# Reading a Nanobody Interface on a DUF4402 Protein, Swap by Swap

A valine sits on a loop of the target, a DUF4402 domain-containing protein from Sphingomicrobium, with side chains of the starting nanobody gathered around it. The rest of the site mixes nonpolar surface with glutamine and aspartate side chains.

Target sequence: MQLRNLFATLSLAGALFAAPGEASAQGKSQGAKVKVKVLKPLSLTSLQDLDFGTVAVPTIASPVTISIGQDGTLDCPAPLACSGVAMPALYNVKGSKEAAVIVTIVANDLVNPIDGSRLAFTPDGPDRIQLPNNGNKGLDFAVGGAIRIEPDSSGDYEGTIEVVVDYE

Starting nanobody: QVQLQESGGGLVQAGGSLRLSCAASGNIDGINFMGWYRQAPGKEREFVAGILSNIPLYADSVKGRFTISRDNAKNTVYLQMNSLKPEDTAVYYCAAKYRNSRDAYWGQGTQVTVSS

Here is the predicted structure of the unmutated complex.
Amino acid sequence: MQLRNLFATLSLAGALFAAPGEASAQGKSQGAKVKVKVLKPLSLTSLQDLDFGTVAVPTIASPVTISIGQDGTLDCPAPLACSGVAMPALYNVKGSKEAAVIVTIVANDLVNPIDGSRLAFTPDGPDRIQLPNNGNKGLDFAVGGAIRIEPDSSGDYEGTIEVVVDYE
Amino acid sequence: QVQLQESGGGLVQAGGSLRLSCAASGNIDGINFMGWYRQAPGKEREFVAGILSNIPLYADSVKGRFTISRDNAKNTVYLQMNSLKPEDTAVYYCAAKYRNSRDAYWGQGTQVTVSS
Repeated sequence: MQLRNLFATLSLAGALFAAPGEASAQGKSQGAKVKVKVLKPLSLTSLQDLDFGTVAVPTIASPVTISIGQDGTLDCPAPLACSGVAMPALYNVKGSKEAAVIVTIVANDLVNPIDGSRLAFTPDGPDRIQLPNNGNKGLDFAVGGAIRIEPDSSGDYEGTIEVVVDYE
Repeated sequence: QVQLQESGGGLVQAGGSLRLSCAASGNIDGINFMGWYRQAPGKEREFVAGILSNIPLYADSVKGRFTISRDNAKNTVYLQMNSLKPEDTAVYYCAAKYRNSRDAYWGQGTQVTVSS
């Protein structure tokens, strides 16, 4: 006689009240900023040539230097006499607002095309420009320089200035 | 071709002020410089102040005392002269240049006399 054992075992599952502990997220997330600076192409325009006007040279024993400052001031020492309206060279540079721009200036000696004689010329301009925030008007800047006037110089002299601009 | 008329000269005590005006008329197209030169008796004409394109330019001797300005509607430049000295006594000439021209155009001049 097989007696089937019916034991109803009522297990009272003790619900231990686990404190609601949040499982801490194991991943980490961190943003990084994406940064880029995009610069406008530089634009350089010549507005005025450098012009020393007319220089009267008496008999001199040694060279005499004349100069035009970046402020347009003509320095014409005795015994030389300068006349006319001297002008610095003038340029406009445009680019990204508030950007720094490096200015490089290269020049040649002045040459009298009739007789091939030369006068030494040294340009005087800025090395660096800070572009303003002015709605793309850019910045005007001036370039002067110095000419070493040699004894017995005469005639018309001309040369060139090359101005190069780059972002810093 | 441009005509220049100066005004505003006169006699003033040292430390005083004057304002010169130069009105341009006639062919003003292509002018990129207007400014002031002065000539004292027995001296060469010398630069004082001017405007090249949009840049004001000053001789060292007048920096901080003189101010150049322009009214484009009237085609007129002004020279405000403050803290005048006897050494500023001269005939003041207005000059104009067309862009890259070698020639300058001159007004008839206006006398400024600064007494001590």

That valine is the target's Val85. Every swap below is in the binder, either in its framework or in its binding loops, CDR1 to CDR3, and each mutant is built on the running best and compared with it. The structures, and every judgment that a swap helps, harms or preserves binding, come from computation rather than measurement.

## Lys97Gln

Lys97Gln is predicted to be deleterious. In CDR3, Lys97 forms a salt bridge with target Asp51, hydrogen-bonds to the Val85 backbone and lies against Val85 and Met87. Glutamine is shorter and uncharged, so it probably cannot do all these jobs, although the mutant's placement is too uncertain to confirm this.

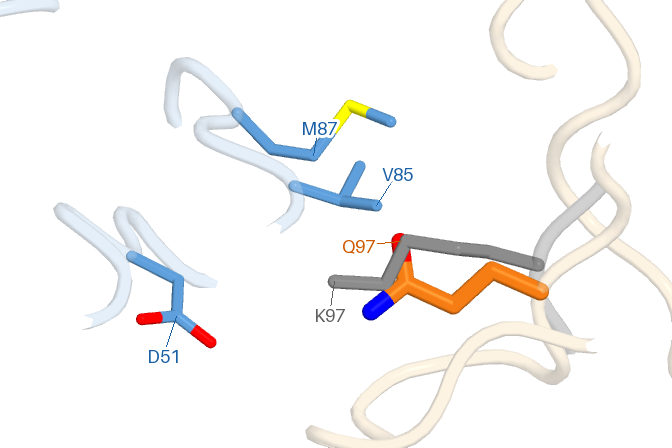
Lys97Gln, with the old side chain in gray, the new one in orange, and target Asp51, Val85 and Met87 in blue. These views use one predicted model apiece and draw its polar contacts as dashes; the text counts only contacts that most of the models share.

## Leu57Asn

Leu57Asn is computed to be strongly favorable and becomes the running best. The CDR2 leucine only grazes target Asp71, Gly72 and Pro88, whereas asparagine hydrogen-bonds to the Asp71 backbone. Giving that backbone a polar partner plausibly explains the gain, even though binder Ile55 loosens from target Leu90.

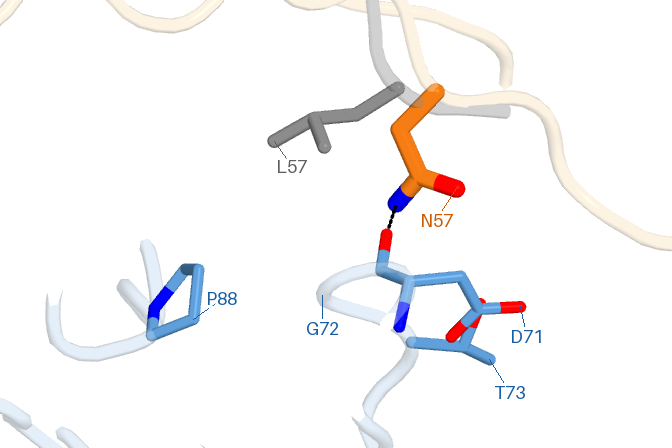
Leu57Asn beside target Asp71, Gly72, Thr73 and Pro88.

## Ile55Phe/Lys97Ala

The pair Ile55Phe/Lys97Ala is predicted to be severely deleterious. It enlarges a CDR2 residue that lightly touches target Leu90 and Asp140, and removes the lysine that pairs with target Asp51. No dependable model of the complex emerges. Lys97Gln makes the missing lysine a reasonable suspect, but phenylalanine may contribute.

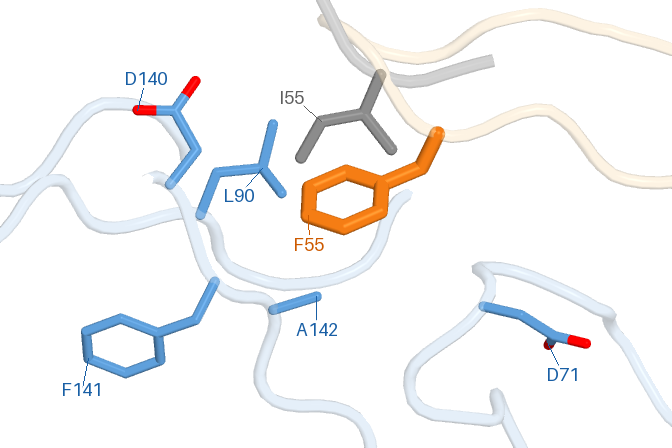
Ile55Phe near target Asp71, Leu90, Asp140, Phe141 and Ala142.

## Ile55Leu

Ile55Leu is predicted to be beneficial and is carried forward. Where isoleucine brushes target Leu90 and Asp140, leucine rests against both. The two side chains are the same size, but leucine branches farther from the backbone, which may fit these strand residues better.

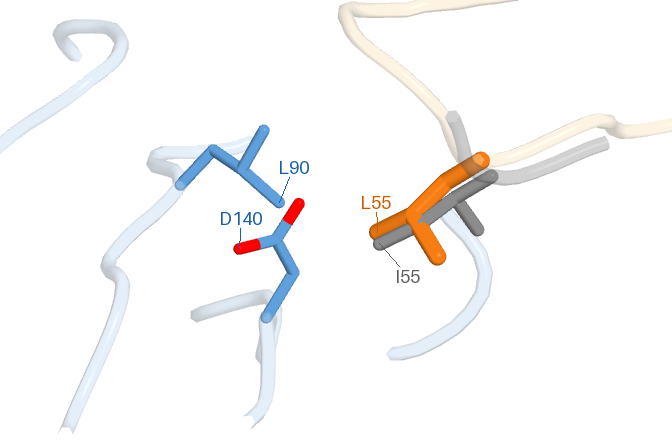
Ile55Leu with target Leu90 and Asp140.

## Asn32Phe/Ser101Ala

Together, Asn32Phe/Ser101Ala are computed to be highly unfavorable. In CDR1, Asn32 hydrogen-bonds to target Gln48; phenylalanine trades that bond for packing against Leu47, Gln48 and Leu90. Binder residue 101 only skims target Asp51 in either form. Elsewhere in CDR3, Arg99 loses a hydrogen bond to the target's Ser46 backbone, and Arg102 stops packing against target Asp51. This mutant alone cannot separate the two swaps.

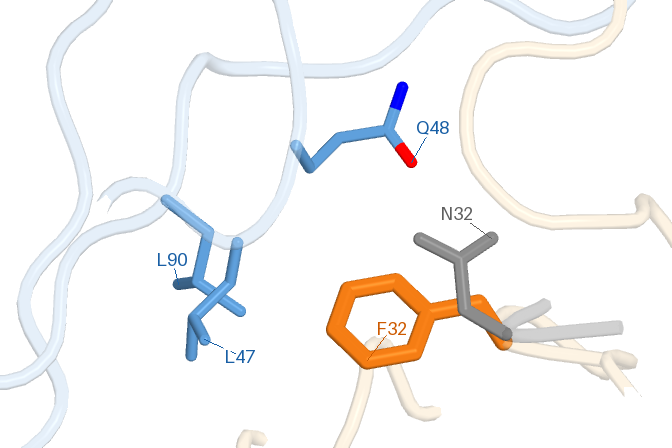
Asn32Phe beside target Leu47, Gln48 and Leu90.

## Ser53Ile/Arg99Ile/Arg102Gln/Ala104Gly

Ser53Ile/Arg99Ile/Arg102Gln/Ala104Gly is predicted to be strongly deleterious. Beforehand, binder Arg99 hydrogen-bonds to the target backbone at Ser46 and Leu47, while binder Arg102 forms a salt bridge with target Asp51 and bonds to the target's Gly53 backbone. Binder Ala104 lies against target Val85, and Ser53 in CDR2 makes only glancing contact. Losing the arginines' polar contacts could be costly, but the new contacts cannot be modelled reliably.

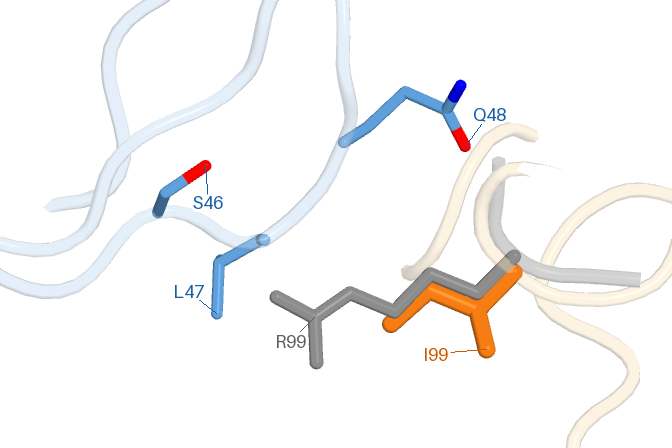
Arg99Ile alongside target Ser46, Leu47 and Gln48.

## Asn32Phe

On its own, Asn32Phe is computed to be very unfavorable. The ring again covers target Leu47, Gln48 and Leu90 at the expense of the hydrogen bond, and binder Leu52 loses its packing against Gln48. New contacts, from binder Asn57 to target Asp71 and from the binder's Asn100 backbone to target Gln48, apparently do not compensate.

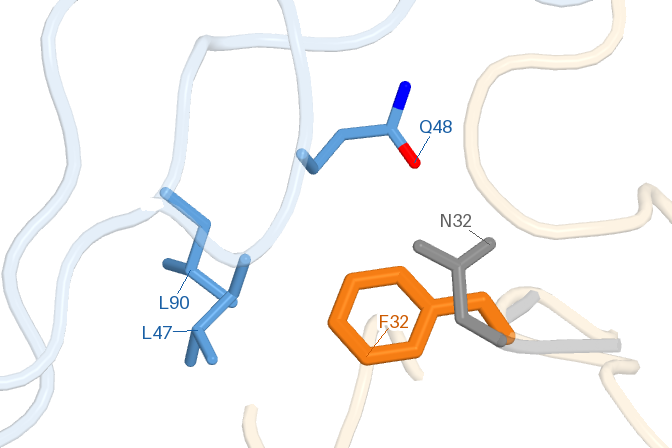
Asn32Phe with target Leu47, Gln48 and Leu90.

## Phe33Leu

Phe33Leu is predicted to be deleterious by a wide margin. This CDR1 ring lies against target Val85 and Met87, and with leucine the binder cannot be placed confidently. Leucine is also hydrophobic, so the ring's size and flat shape probably matter.

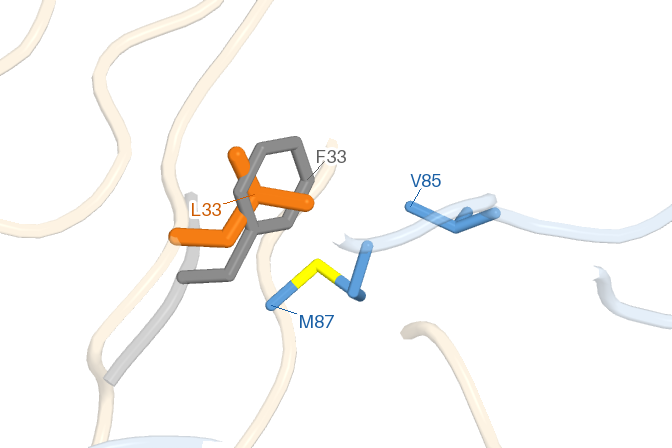
Phe33Leu next to target Val85 and Met87.

## Tyr98Lys/Ser101Ala

Tyr98Lys/Ser101Ala is computed to be favorable, and both CDR3 swaps join the running best. Residue 98 has no consistent target contact before or after, residue 101 still just grazes target Asp51, and binder Arg102 loses its packing against that aspartate. The contacts do not explain the gain.

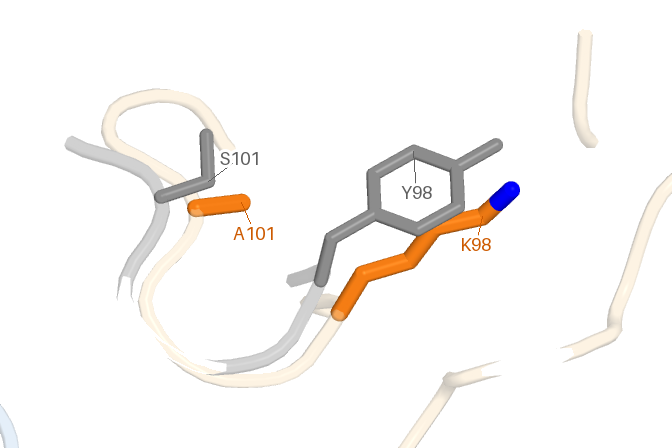
Tyr98Lys and Ser101Ala, with no target residue close enough to draw.

## Asn32Phe alongside Lys98 and Ala101

In the updated running best, Asn32Phe is predicted to be deleterious, though less severely than before. The exchange is familiar: a hydrogen bond to target Gln48 gives way to packing against Leu47, Gln48 and Leu90. In this setting, the bond still seems the more valuable.

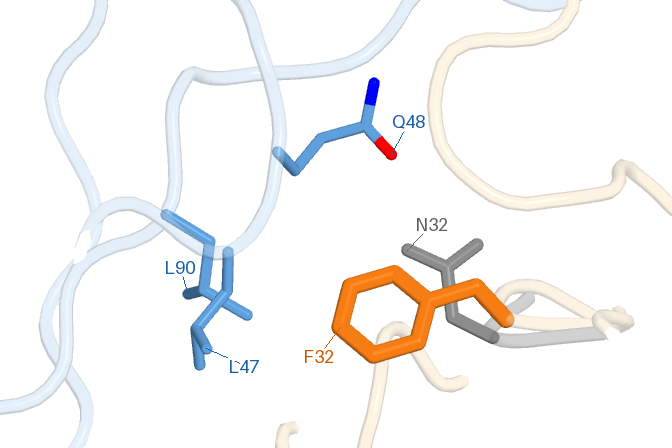
Asn32Phe near target Leu47, Gln48 and Leu90.

## Asn32Phe/Ala104Gly

Asn32Phe/Ala104Gly is computed to be strongly unfavorable. It removes both the amide that bonds to target Gln48 and the methyl group that touches target Val85, leaving no trustworthy binding geometry. Comparison with the previous mutant suggests that glycine adds a cost here, perhaps through lost packing or a more flexible CDR3.

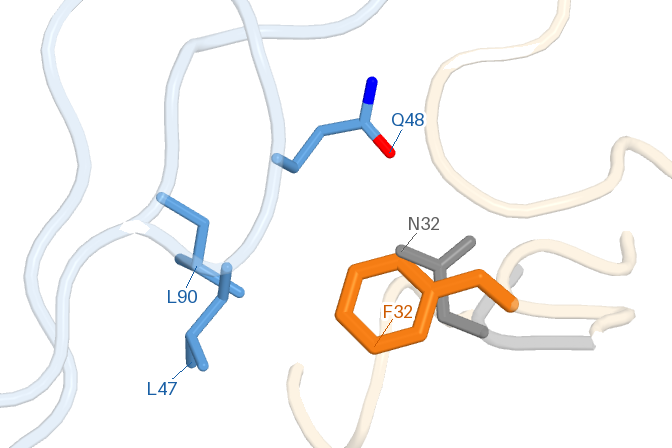
Asn32Phe and target residues Leu47, Gln48 and Leu90.

## Asn32Ser/Leu52Ser/Arg99Tyr/Asn100Gly

Asn32Ser/Leu52Ser/Arg99Tyr/Asn100Gly is predicted to be highly deleterious. Binder Asn32, Leu52 and Asn100 all meet target Gln48. Leu52 also lies against target Met87, Pro88 and Leu90, while binder Arg99 and Asn100 bond to the target backbone on either side of Gln48. The swaps probably dismantle this cluster, but the resulting structure is uncertain and no single swap can be blamed.

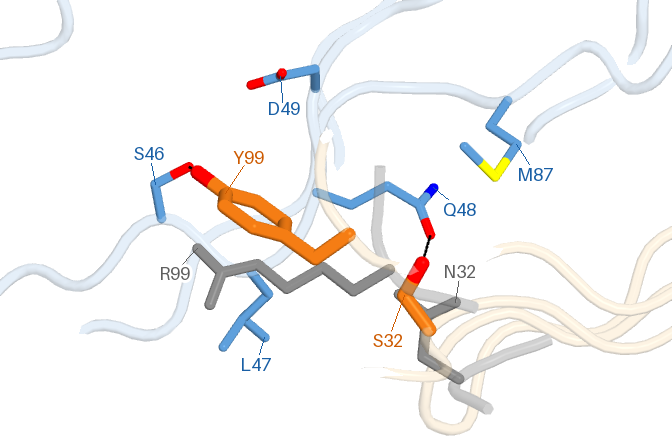
Arg99Tyr and Asn32Ser with target Ser46, Leu47, Gln48, Asp49 and Met87.

## Phe33Tyr/Ala104Leu

For Phe33Tyr/Ala104Leu, the computed outcome is very unfavorable. Tyrosine keeps contact with target Met87 but loses Val85, which the new leucine touches as alanine did. Binder Tyr37 also loses Val85, the binder's Asn57 loses its bond to target Asp71, and the Lys97 salt bridge breaks, despite new hydrogen bonds elsewhere. Extra bulk around the valine may shift the whole interface.

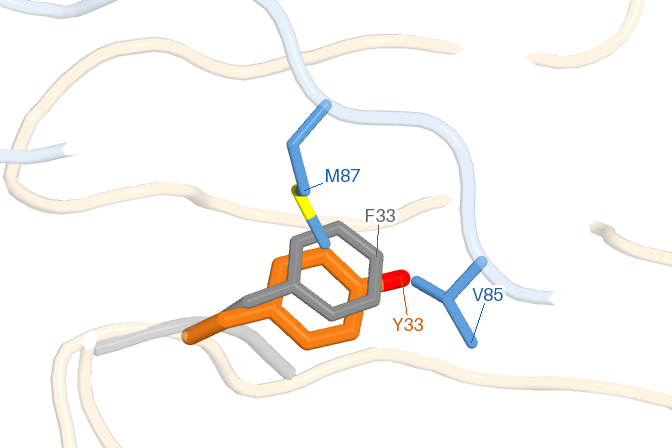
Phe33Tyr beside target Val85 and Met87.

## Asn32Gly

Asn32Gly is predicted to be severely deleterious. Glycine gives up the bond to target Gln48 and makes no lasting contact in return; it may also loosen CDR1. New hydrogen bonds from binder Ser53 and Asn57 to target Asp140 and the Gly72 backbone, respectively, seem insufficient.

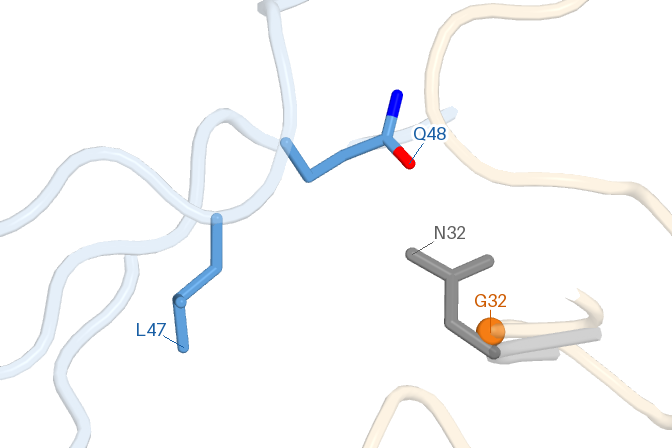
Asn32Gly near target Leu47 and Gln48.

## Leu52Thr/Ser53Leu/Asn57Arg/Lys97Asp

Leu52Thr/Ser53Leu/Asn57Arg/Lys97Asp is computed to be strongly unfavorable. In CDR2, it shrinks the well-packed Leu52, enlarges Ser53 and replaces Asn57, which bonds to target Thr73 and the Asp71 backbone. It also puts a negative charge where lysine paired with target Asp51. Repulsion is plausible, but without a reliable structure the causes remain unresolved.

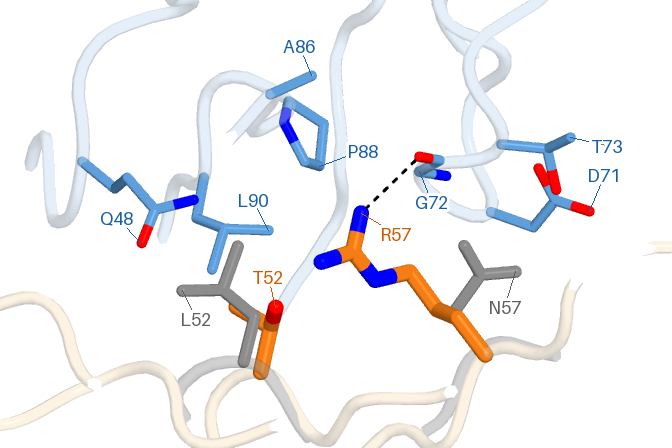
Asn57Arg and Leu52Thr among target Gln48, Asp71, Thr73, Pro88 and Leu90.

## Asn32Phe/Ser53Gly/Asn57Leu/Ala104Gly

Asn32Phe/Ser53Gly/Asn57Leu/Ala104Gly is predicted to be beneficial and becomes the running best. Binder Phe32 again exchanges a hydrogen bond for packing against target Leu47, Gln48 and Leu90. Binder Leu57 likewise gives up hydrogen bonds and rests on target Asp71. The glycine at 53 has no stable contact, and the one at 104 only brushes target Val85. Framework Phe47 gains packing against target Gly72, while binder Leu52 loses target Met87 and binder Asp60 approaches the like-charged target Asp71.

Asn32Phe/Ala104Gly was computed to be strongly unfavorable in this same background, so adding Ser53Gly/Asn57Leu reverses the outcome. Perhaps the altered CDR2 lets the binder settle in a way that accommodates the ring, but the contacts do not establish this, and neither added swap is tested alone here.

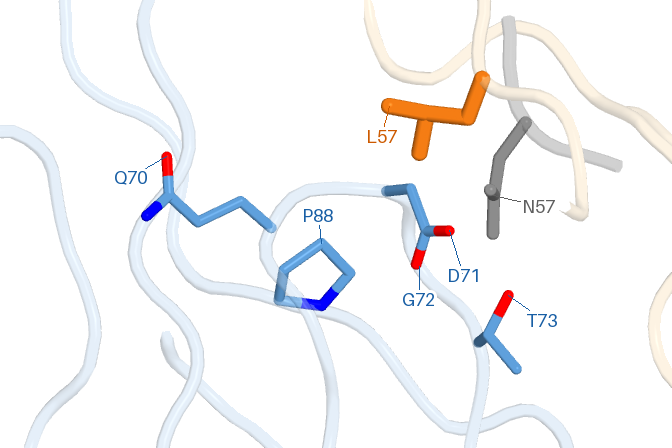
Asn57Leu with target Gln70, Asp71, Gly72, Thr73 and Pro88.

## What this target wants from a binder

The last mutant is the overall best and is predicted to be far more favorable than the start. It carries Asn32Phe/Ser53Gly/Ile55Leu/Tyr98Lys/Ser101Ala/Ala104Gly, with position 57 back to leucine, and its interface is modelled with confidence.

Final nanobody: QVQLQESGGGLVQAGGSLRLSCAASGNIDGIFFMGWYRQAPGKEREFVAGILGNLPLYADSVKGRFTISRDNAKNTVYLQMNSLKPEDTAVYYCAAKKRNARDGYWGQGTQVTVSS

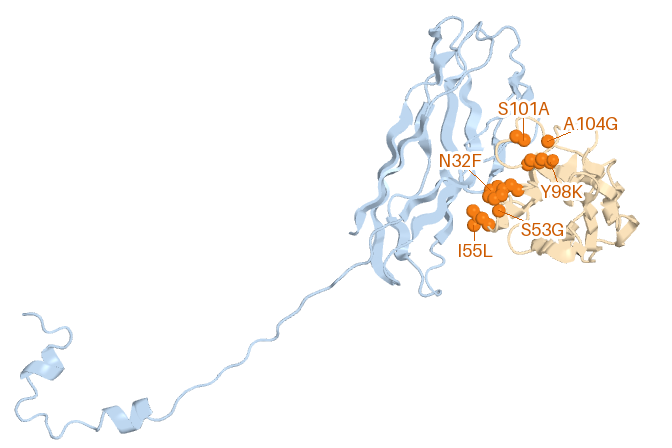
The final complex, with the target in pale blue, the binder in pale orange and side chains that differ from the start as orange spheres.

The predictions favor an aromatic cradle for target Val85, made of binder Phe33, Tyr37 and Trp106, with binder Lys97 reaching both the valine's backbone and target Asp51. They favor leucines at binder positions 52 and 55 against target Leu90. They also favor retaining the polar side chains of CDR3: Asn100 for target Gln48 and Asp49, Arg99 for the target's Leu47 backbone, and Arg102, which ends up paired with target Asp156. Support for Leu52 and these three polar residues comes only from contacts and combined swaps.

The predictions argue against removing the charge at binder position 97, replacing Phe33, crowding target Val85 or putting glycine at binder position 32. Binder positions 32 and 57 depend on their surroundings. Hydrogen-bonding asparagines are favored when each position is varied alone, yet phenylalanine and leucine are favored together in the company of binder Gly53 and Gly104, so those residues are best treated as a set.